Scientist: The target is a MmcQ/YjbR family DNA-binding protein from Bacteroidota.

Target sequence: MEHFDWVQQICESKALVTAEFPFNETTIVWKVAGKMFCLGDIESFQSIALKCDPEKALELRSEYPQIKGAFHMSKVHWNDITFEGLSKPFVESLINHSYEIVVQKLPKETREIILHQ

Starting minibinder: MSEEEKEELAERAVDAMDRVIAKAGGELADELEDMQDDLLLLVEFGGASEEEIERLGERIIEYVRENLPSPKGAVRLVRLMTKELKKYARALR

Folding the sequences together gives this model.
Amino acid sequence: MEHFDWVQQICESKALVTAEFPFNETTIVWKVAGKMFCLGDIESFQSIALKCDPEKALELRSEYPQIKGAFHMSKVHWNDITFEGLSKPFVESLINHSYEIVVQKLPKETREIILHQ
Amino acid sequence: MSEEEKEELAERAVDAMDRVIAKAGGELADELEDMQDDLLLLVEFGGASEEEIERLGERIIEYVRENLPSPKGAVRLVRLMTKELKKYARALR
């Protein structure tokens, strides 16, 4: 099963999204208007890191063993989501949430471009 | 150095910067959060040298001085973060 393909499709179907390797050759980062919202290791691709509202992040971690504070990032704002045992629609909802959090903090003009796509 | 000791270095760095972000609030906090995320990932995945960590820390200090009304405490916290991240970067080798 190719988790990368459907995550890529979800991320790259969204407005103003780019996929980049800003840190090394194996860590893909999806950005919206230059701001990170999803990242993962292309070699194994068994998990992704996503932004999350801090209260929701704590709730998700308490409910799902697949969801942990991101090891190498601020755990206040970033979750690590392991795919095994989670449904695709549920993970898609988490990707959408991360994208929306980042979009809400963009300048008004940029947000309006996204709304009219 | 044990894995727990390495994690404590990274955690102290994150905590120091989170305190700067809390002092800033609003749109300033959003920008500082982005700078924190970039720096942490450069250290973890990008092989950032101690020199690069120092340089990026100084850019954060410049930003803090330009945008916060009482920057002294925040500057001290950014320097603490930089110090801990340099130790963490050494430990990752």

All structures and binding outcomes here are computed predictions, not measurements.

What does p.Glu7Ile + p.Glu33Arg + p.Asp37Phe do to the binder?

Colleague: It is predicted to diminish binding sharply. Arg33 loses glutamate's salt bridges to target Lys51 and Lys105, bringing positive charge near lysines. Phe37 still touches target Trp78 but cannot keep the hydrogen bond, and Ile7 shifts from target Phe71 to His72. Losing the acids may be the cost, though no mutation is isolated. The starting design remains our template.

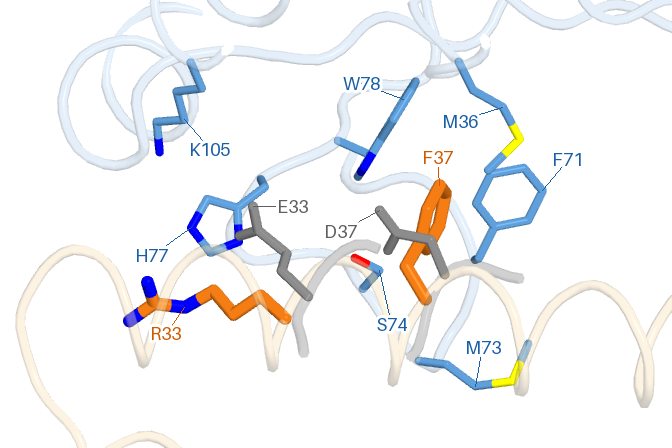
Binder p.Asp37Phe and p.Glu33Arg near target His77, Trp78 and Lys105, with old side chains gray, new ones orange and target residues blue. In every panel, a dashed line is a polar contact in that particular model; the text follows the consensus of the predictions, so the two can differ.

Scientist: What about p.Asp30Glu + p.Phe45Thr?

Colleague: That is a poorer predicted binder. Glu30 keeps the charge but loses the salt bridge to target Lys105, so length may matter. Thr45 trades target His72 for Phe23 and Thr27, while binder Glu33 lets go of target His77.

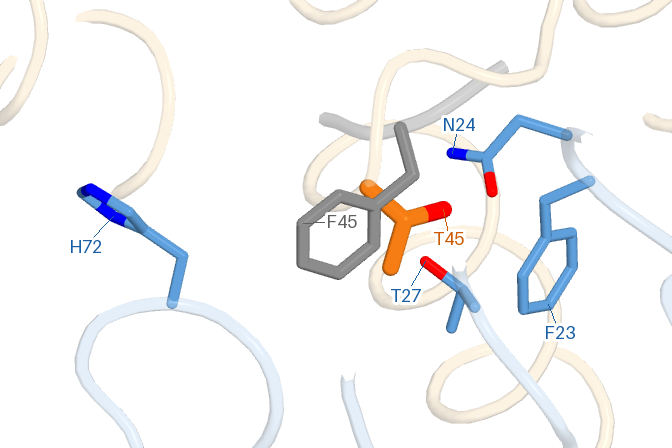
Binder p.Phe45Thr with target Phe23, Asn24, Thr27 and His72.

Scientist: And p.Asp30Val + p.Asp34Ile?

Colleague: This pair is predicted to diminish binding greatly. Val30 and Ile34 rest against target Lys105 and Lys35, but the salt bridges to those lysines and Lys51 vanish. The hydrocarbon side chains probably leave this positive patch poorly compensated.

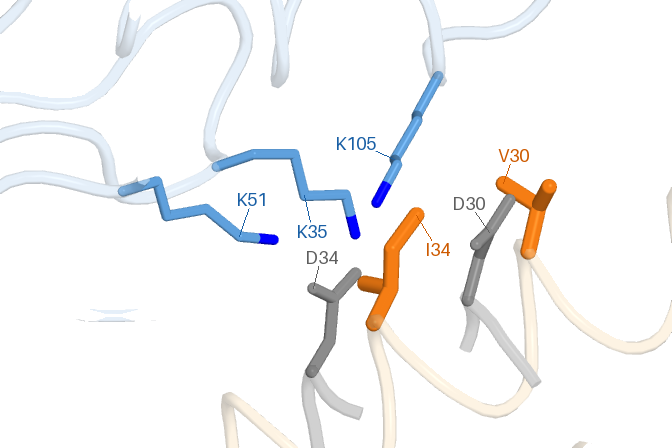
Binder p.Asp34Ile and p.Asp30Val with target Lys35, Lys51 and Lys105.

Scientist: How does p.Asp30Glu + p.Asp37Glu fare?

Colleague: It makes a poorer predicted binder. Glu37 keeps the hydrogen bond to target Trp78 and gains a salt bridge to Lys51, but leaves Met36 and Met73. Binder Glu30 again loses target Lys105. Preserving charge appears insufficient when the side chains lengthen.

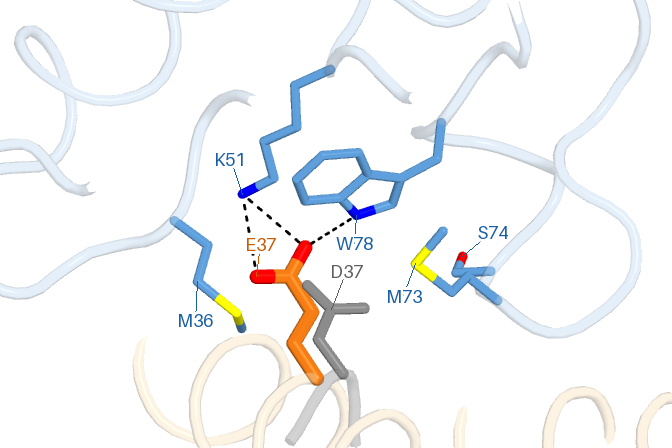
Binder p.Asp37Glu with target Met36, Lys51, Met73 and Trp78.

Scientist: The next step is p.Glu7Gln + p.Glu44Ala + p.Phe45Leu. What happens?

Colleague: It is predicted to boost binding and becomes the template. Gln7 and Ala44 preserve contact with target Phe71 and His72, respectively. Leu45 settles against target Thr27, giving up His72 and a backbone hydrogen bond to Asn24. Removing acids that lacked salt bridges may lower the cost of shedding water, but the credit cannot be divided.

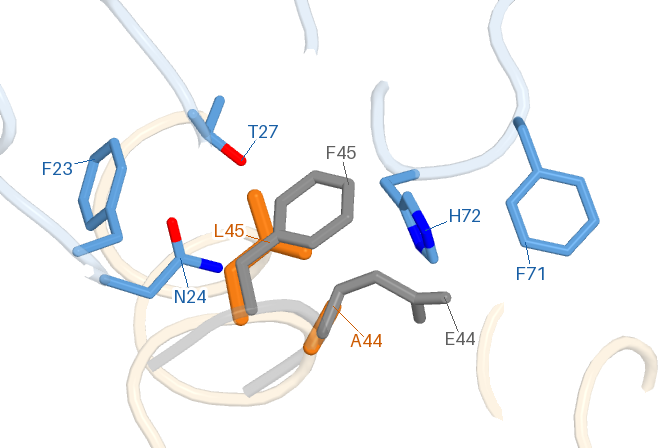
Binder p.Phe45Leu and p.Glu44Ala with target Asn24, Thr27 and His72.

Scientist: On that template, what does p.Glu11Arg + p.Val14Leu + p.Gly46Asp do?

Colleague: The result is a poorer predicted binder. Reversing the charge at position 11 breaks a salt bridge to target Lys75. Leu14 moves from target Ser74 to Met73, and Asp46, in a binder loop, meets target Phe23. These new contacts apparently fail to repay the losses.

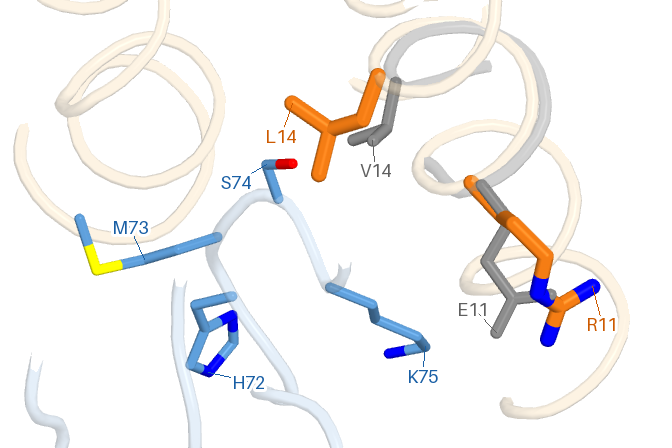
Binder p.Val14Leu and p.Glu11Arg with target Met73, Ser74 and Lys75.

Scientist: What comes of p.Glu33Gln + p.Gly46Ser?

Colleague: Predicted binding is essentially unchanged, so the template stays. Gln33 remains against target His77 but loses its hydrogen bond there and the lysine salt bridges. Ser46 adds a hydrogen bond to the backbone of target Phe23. The effects may cancel, or each may be small.

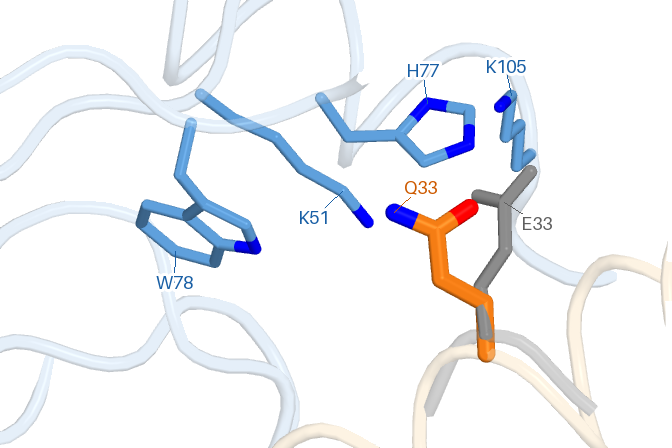
Binder p.Glu33Gln with target Lys51, His77 and Lys105.

Scientist: And p.Ala10Phe + p.Leu77Asp?

Colleague: This is a better predicted binder, and both mutations enter the template. Ala10, on the first helix, had no lasting contact, whereas the larger Phe10 reaches target His72. Binder Asp37 also picks up target Met36. Aromatic packing is a plausible cause, but binder position 77, which has no lasting target contact before or after, could contribute indirectly from the fourth helix.

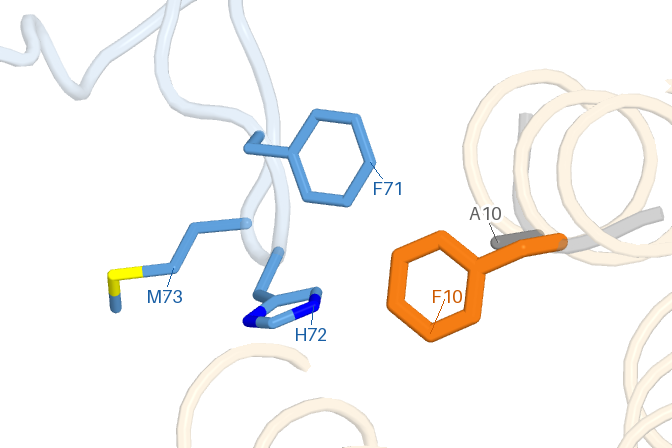
Binder p.Ala10Phe with target Phe71, His72 and Met73.

Scientist: What does p.Glu8Ala + p.Glu33Gln give?

Colleague: About the same predicted binding, and neither is kept. Position 8 engages the target in neither form. Gln33 gives up the salt bridges but retains packing and a hydrogen bond with target His77, suggesting that charge is dispensable here.

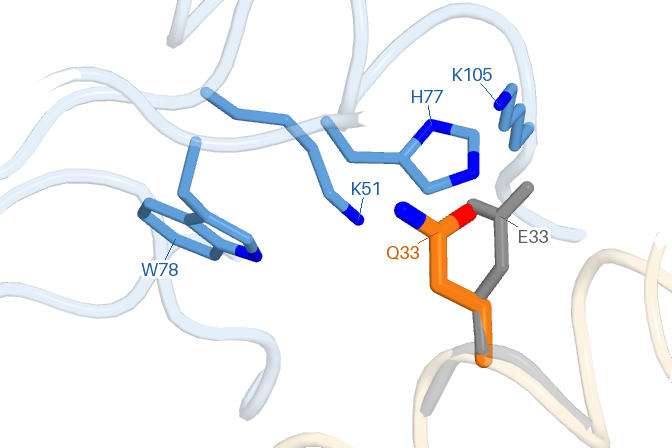
Binder p.Glu33Gln beside target Lys51, His77, Trp78 and Lys105.

Scientist: How about p.Glu33Leu + p.Asp38Glu + p.Leu40Tyr?

Colleague: Together they are predicted to diminish binding. Leu33 touches target His77 without glutamate's polar bonds. Glu38, like the aspartate, only grazes target Phe23 and Met36. Tyr40 keeps target Met73 and adds His72, yet binder Val14 and Asp37 lose target Ser74 and Met36, respectively. The bulkier ring may disturb the fit.

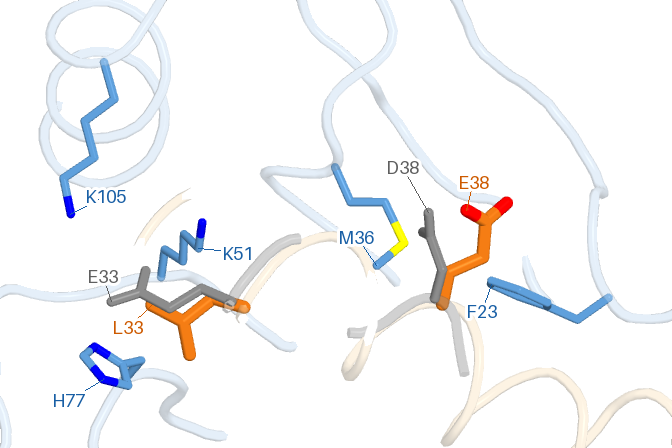
Binder p.Glu33Leu and p.Asp38Glu with target Phe23, Met36 and His77.

Scientist: What follows from p.Phe10Leu + p.Glu33Met + p.Leu42Ile?

Colleague: A poorer predicted binder. Leu10 and Ile42 keep their respective target partners, His72 and Phe23, while Met33 retains only packing against target His77. The cost could lie in the lost polar bonds, the missing aromatic ring or isoleucine's branching.

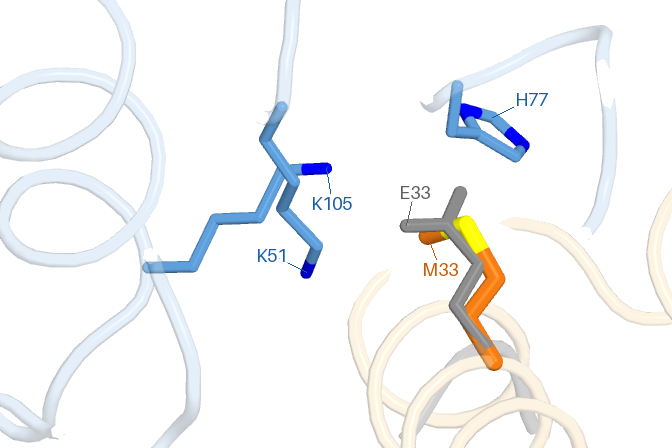
Binder p.Glu33Met with target Lys51, His77 and Lys105.

Scientist: And p.Lys23Ala + p.Glu31Arg + p.Glu33Gln?

Colleague: Predicted binding holds level, and the template stands. Binder positions 23 and 31 have no persistent target contact before or after. Gln33 hydrogen-bonds to target Lys51 and His77, which may substitute for the salt bridges.

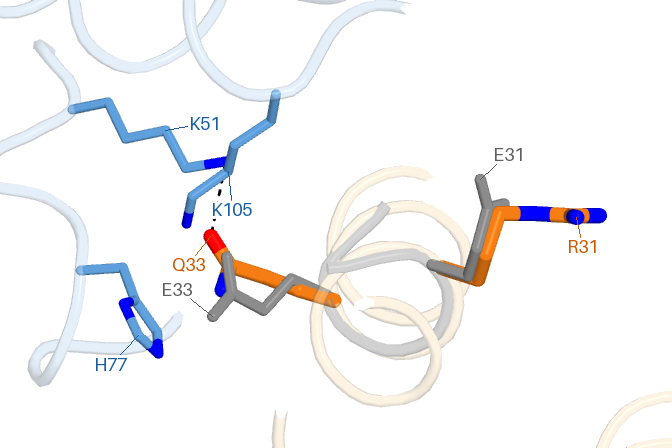
Binder p.Glu33Gln and p.Glu31Arg with target Lys51, His77 and Lys105.

Scientist: What about p.Glu33Gln + p.Leu42Phe?

Colleague: There is no real change in predicted binding, so neither carries forward. Gln33 again hydrogen-bonds to target Lys51 and His77. Phe42 lies against target Phe23 as leucine did, finding no new partner.

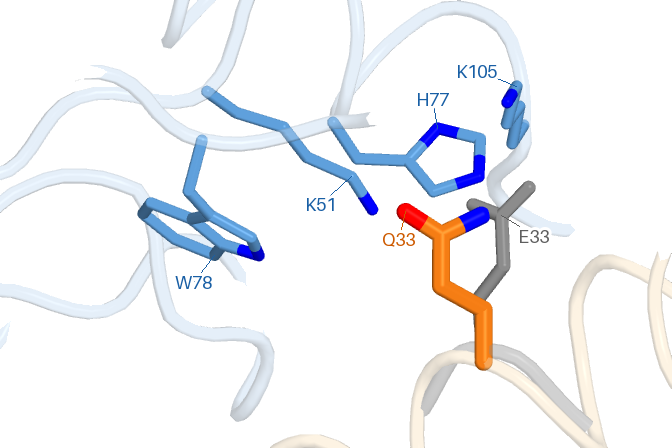
Binder p.Glu33Gln near target Lys51, His77 and Trp78.

Scientist: How does p.Phe10Trp + p.Glu33Leu + p.Asp34Trp turn out?

Colleague: Predicted binding roughly matches the template, which stays. Leu33 and Trp34 forfeit the acids' salt bridges, but Trp34 spreads across target Lys35, Lys105 and Leu106. Trp10 keeps target His72 and hydrogen-bonds to the Phe71 backbone. These gains may offset the lost charges, so an acid at 34 is not the only workable choice.

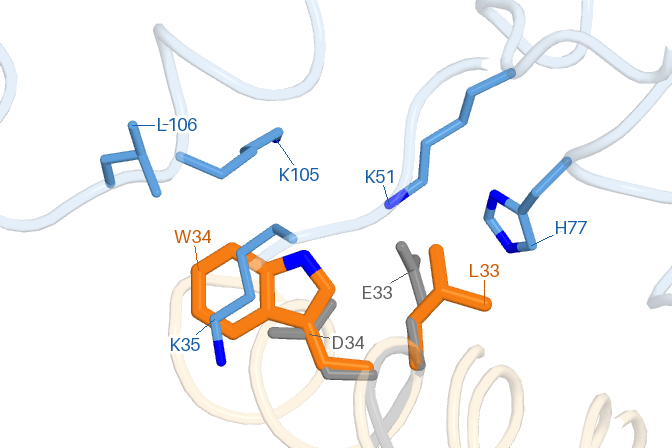
Binder p.Glu33Leu and p.Asp34Trp with target Lys35, Lys51, Lys105 and Leu106.

Scientist: What does p.Leu41Arg + p.Ala44Gly do?

Colleague: It is predicted to diminish binding severely. Leu41 nestles among target Phe23, Met36, Leu39, His72 and Met73. Arg41 loses Met36 and His72 and, despite a hydrogen bond to the target's Phe71 backbone, probably pays for placing charge in a greasy pocket. Gly44 swaps packing against target His72 for a backbone hydrogen bond and may loosen the helix.

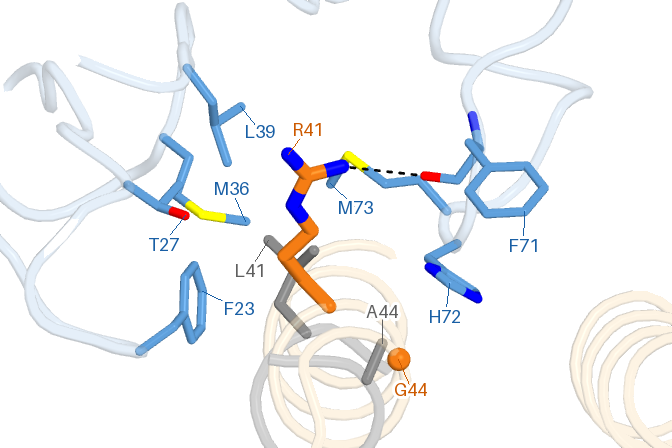
Binder p.Leu41Arg and p.Ala44Gly with target Phe23, Met36, Leu39, His72 and Met73.

Scientist: And p.Asp18Thr + p.Glu33Ala + p.Ala44Val?

Colleague: That step yields a poorer predicted binder. Thr18 drops the hydrogen bond to target Ser74, and the short Ala33 loses target Lys51, His77 and Lys105. Val44 simply maintains contact with target His72. The missing polar contacts are a likely explanation, even though binder Glu31 gains a salt bridge to target Lys35.

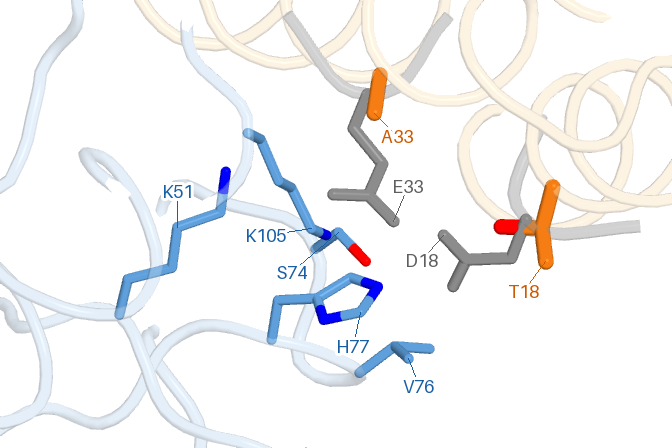
Binder p.Glu33Ala and p.Asp18Thr with target Lys51, Ser74, His77 and Lys105.

Scientist: Which design is best overall?

Colleague: The template carrying p.Glu7Gln + p.Ala10Phe + p.Glu44Ala + p.Phe45Leu + p.Leu77Asp. It is a far better predicted binder than the start, with a confidently modelled interface.

Final sequence: MSEEEKQELFERAVDAMDRVIAKAGGELADELEDMQDDLLLLVALGGASEEEIERLGERIIEYVRENLPSPKGAVRDVRLMTKELKKYARALR

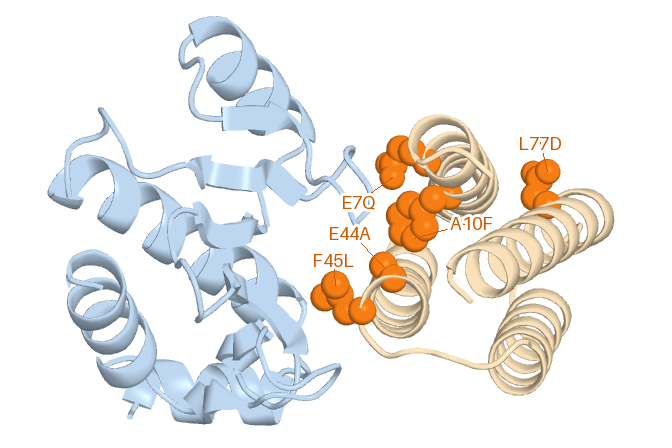
The final complex, with the target pale blue, the binder pale orange and side chains that differ from the start as orange spheres.

Scientist: So what does this target want from a binder?

Colleague: The predictions favor a second helix with an acidic stretch followed by a hydrophobic one. Binder Asp30 and Asp34 pair with target Lys105 and Lys35, and Asp37 hydrogen-bonds to target Trp78. Position 33 accepts glutamate or glutamine beside target His77. Binder Leu41 fills the pocket around target Phe23, Met36 and Met73, flanked by Leu40, leucine or phenylalanine at 42, Ala44 and Leu45.

On the first helix, they favor an aromatic residue at 10 against target His72, with Gln7, Glu11 and Asp18 meeting target Phe71, Lys75 and Ser74, respectively.

Because the mutations come in groups, the cautions are inferences. The predictions argue against positive charge at 11, 33 or 41, glycine at 44, lengthening the aspartates at 30 and 37, and stripping polar groups from the lysine-facing positions without adding compensating contacts.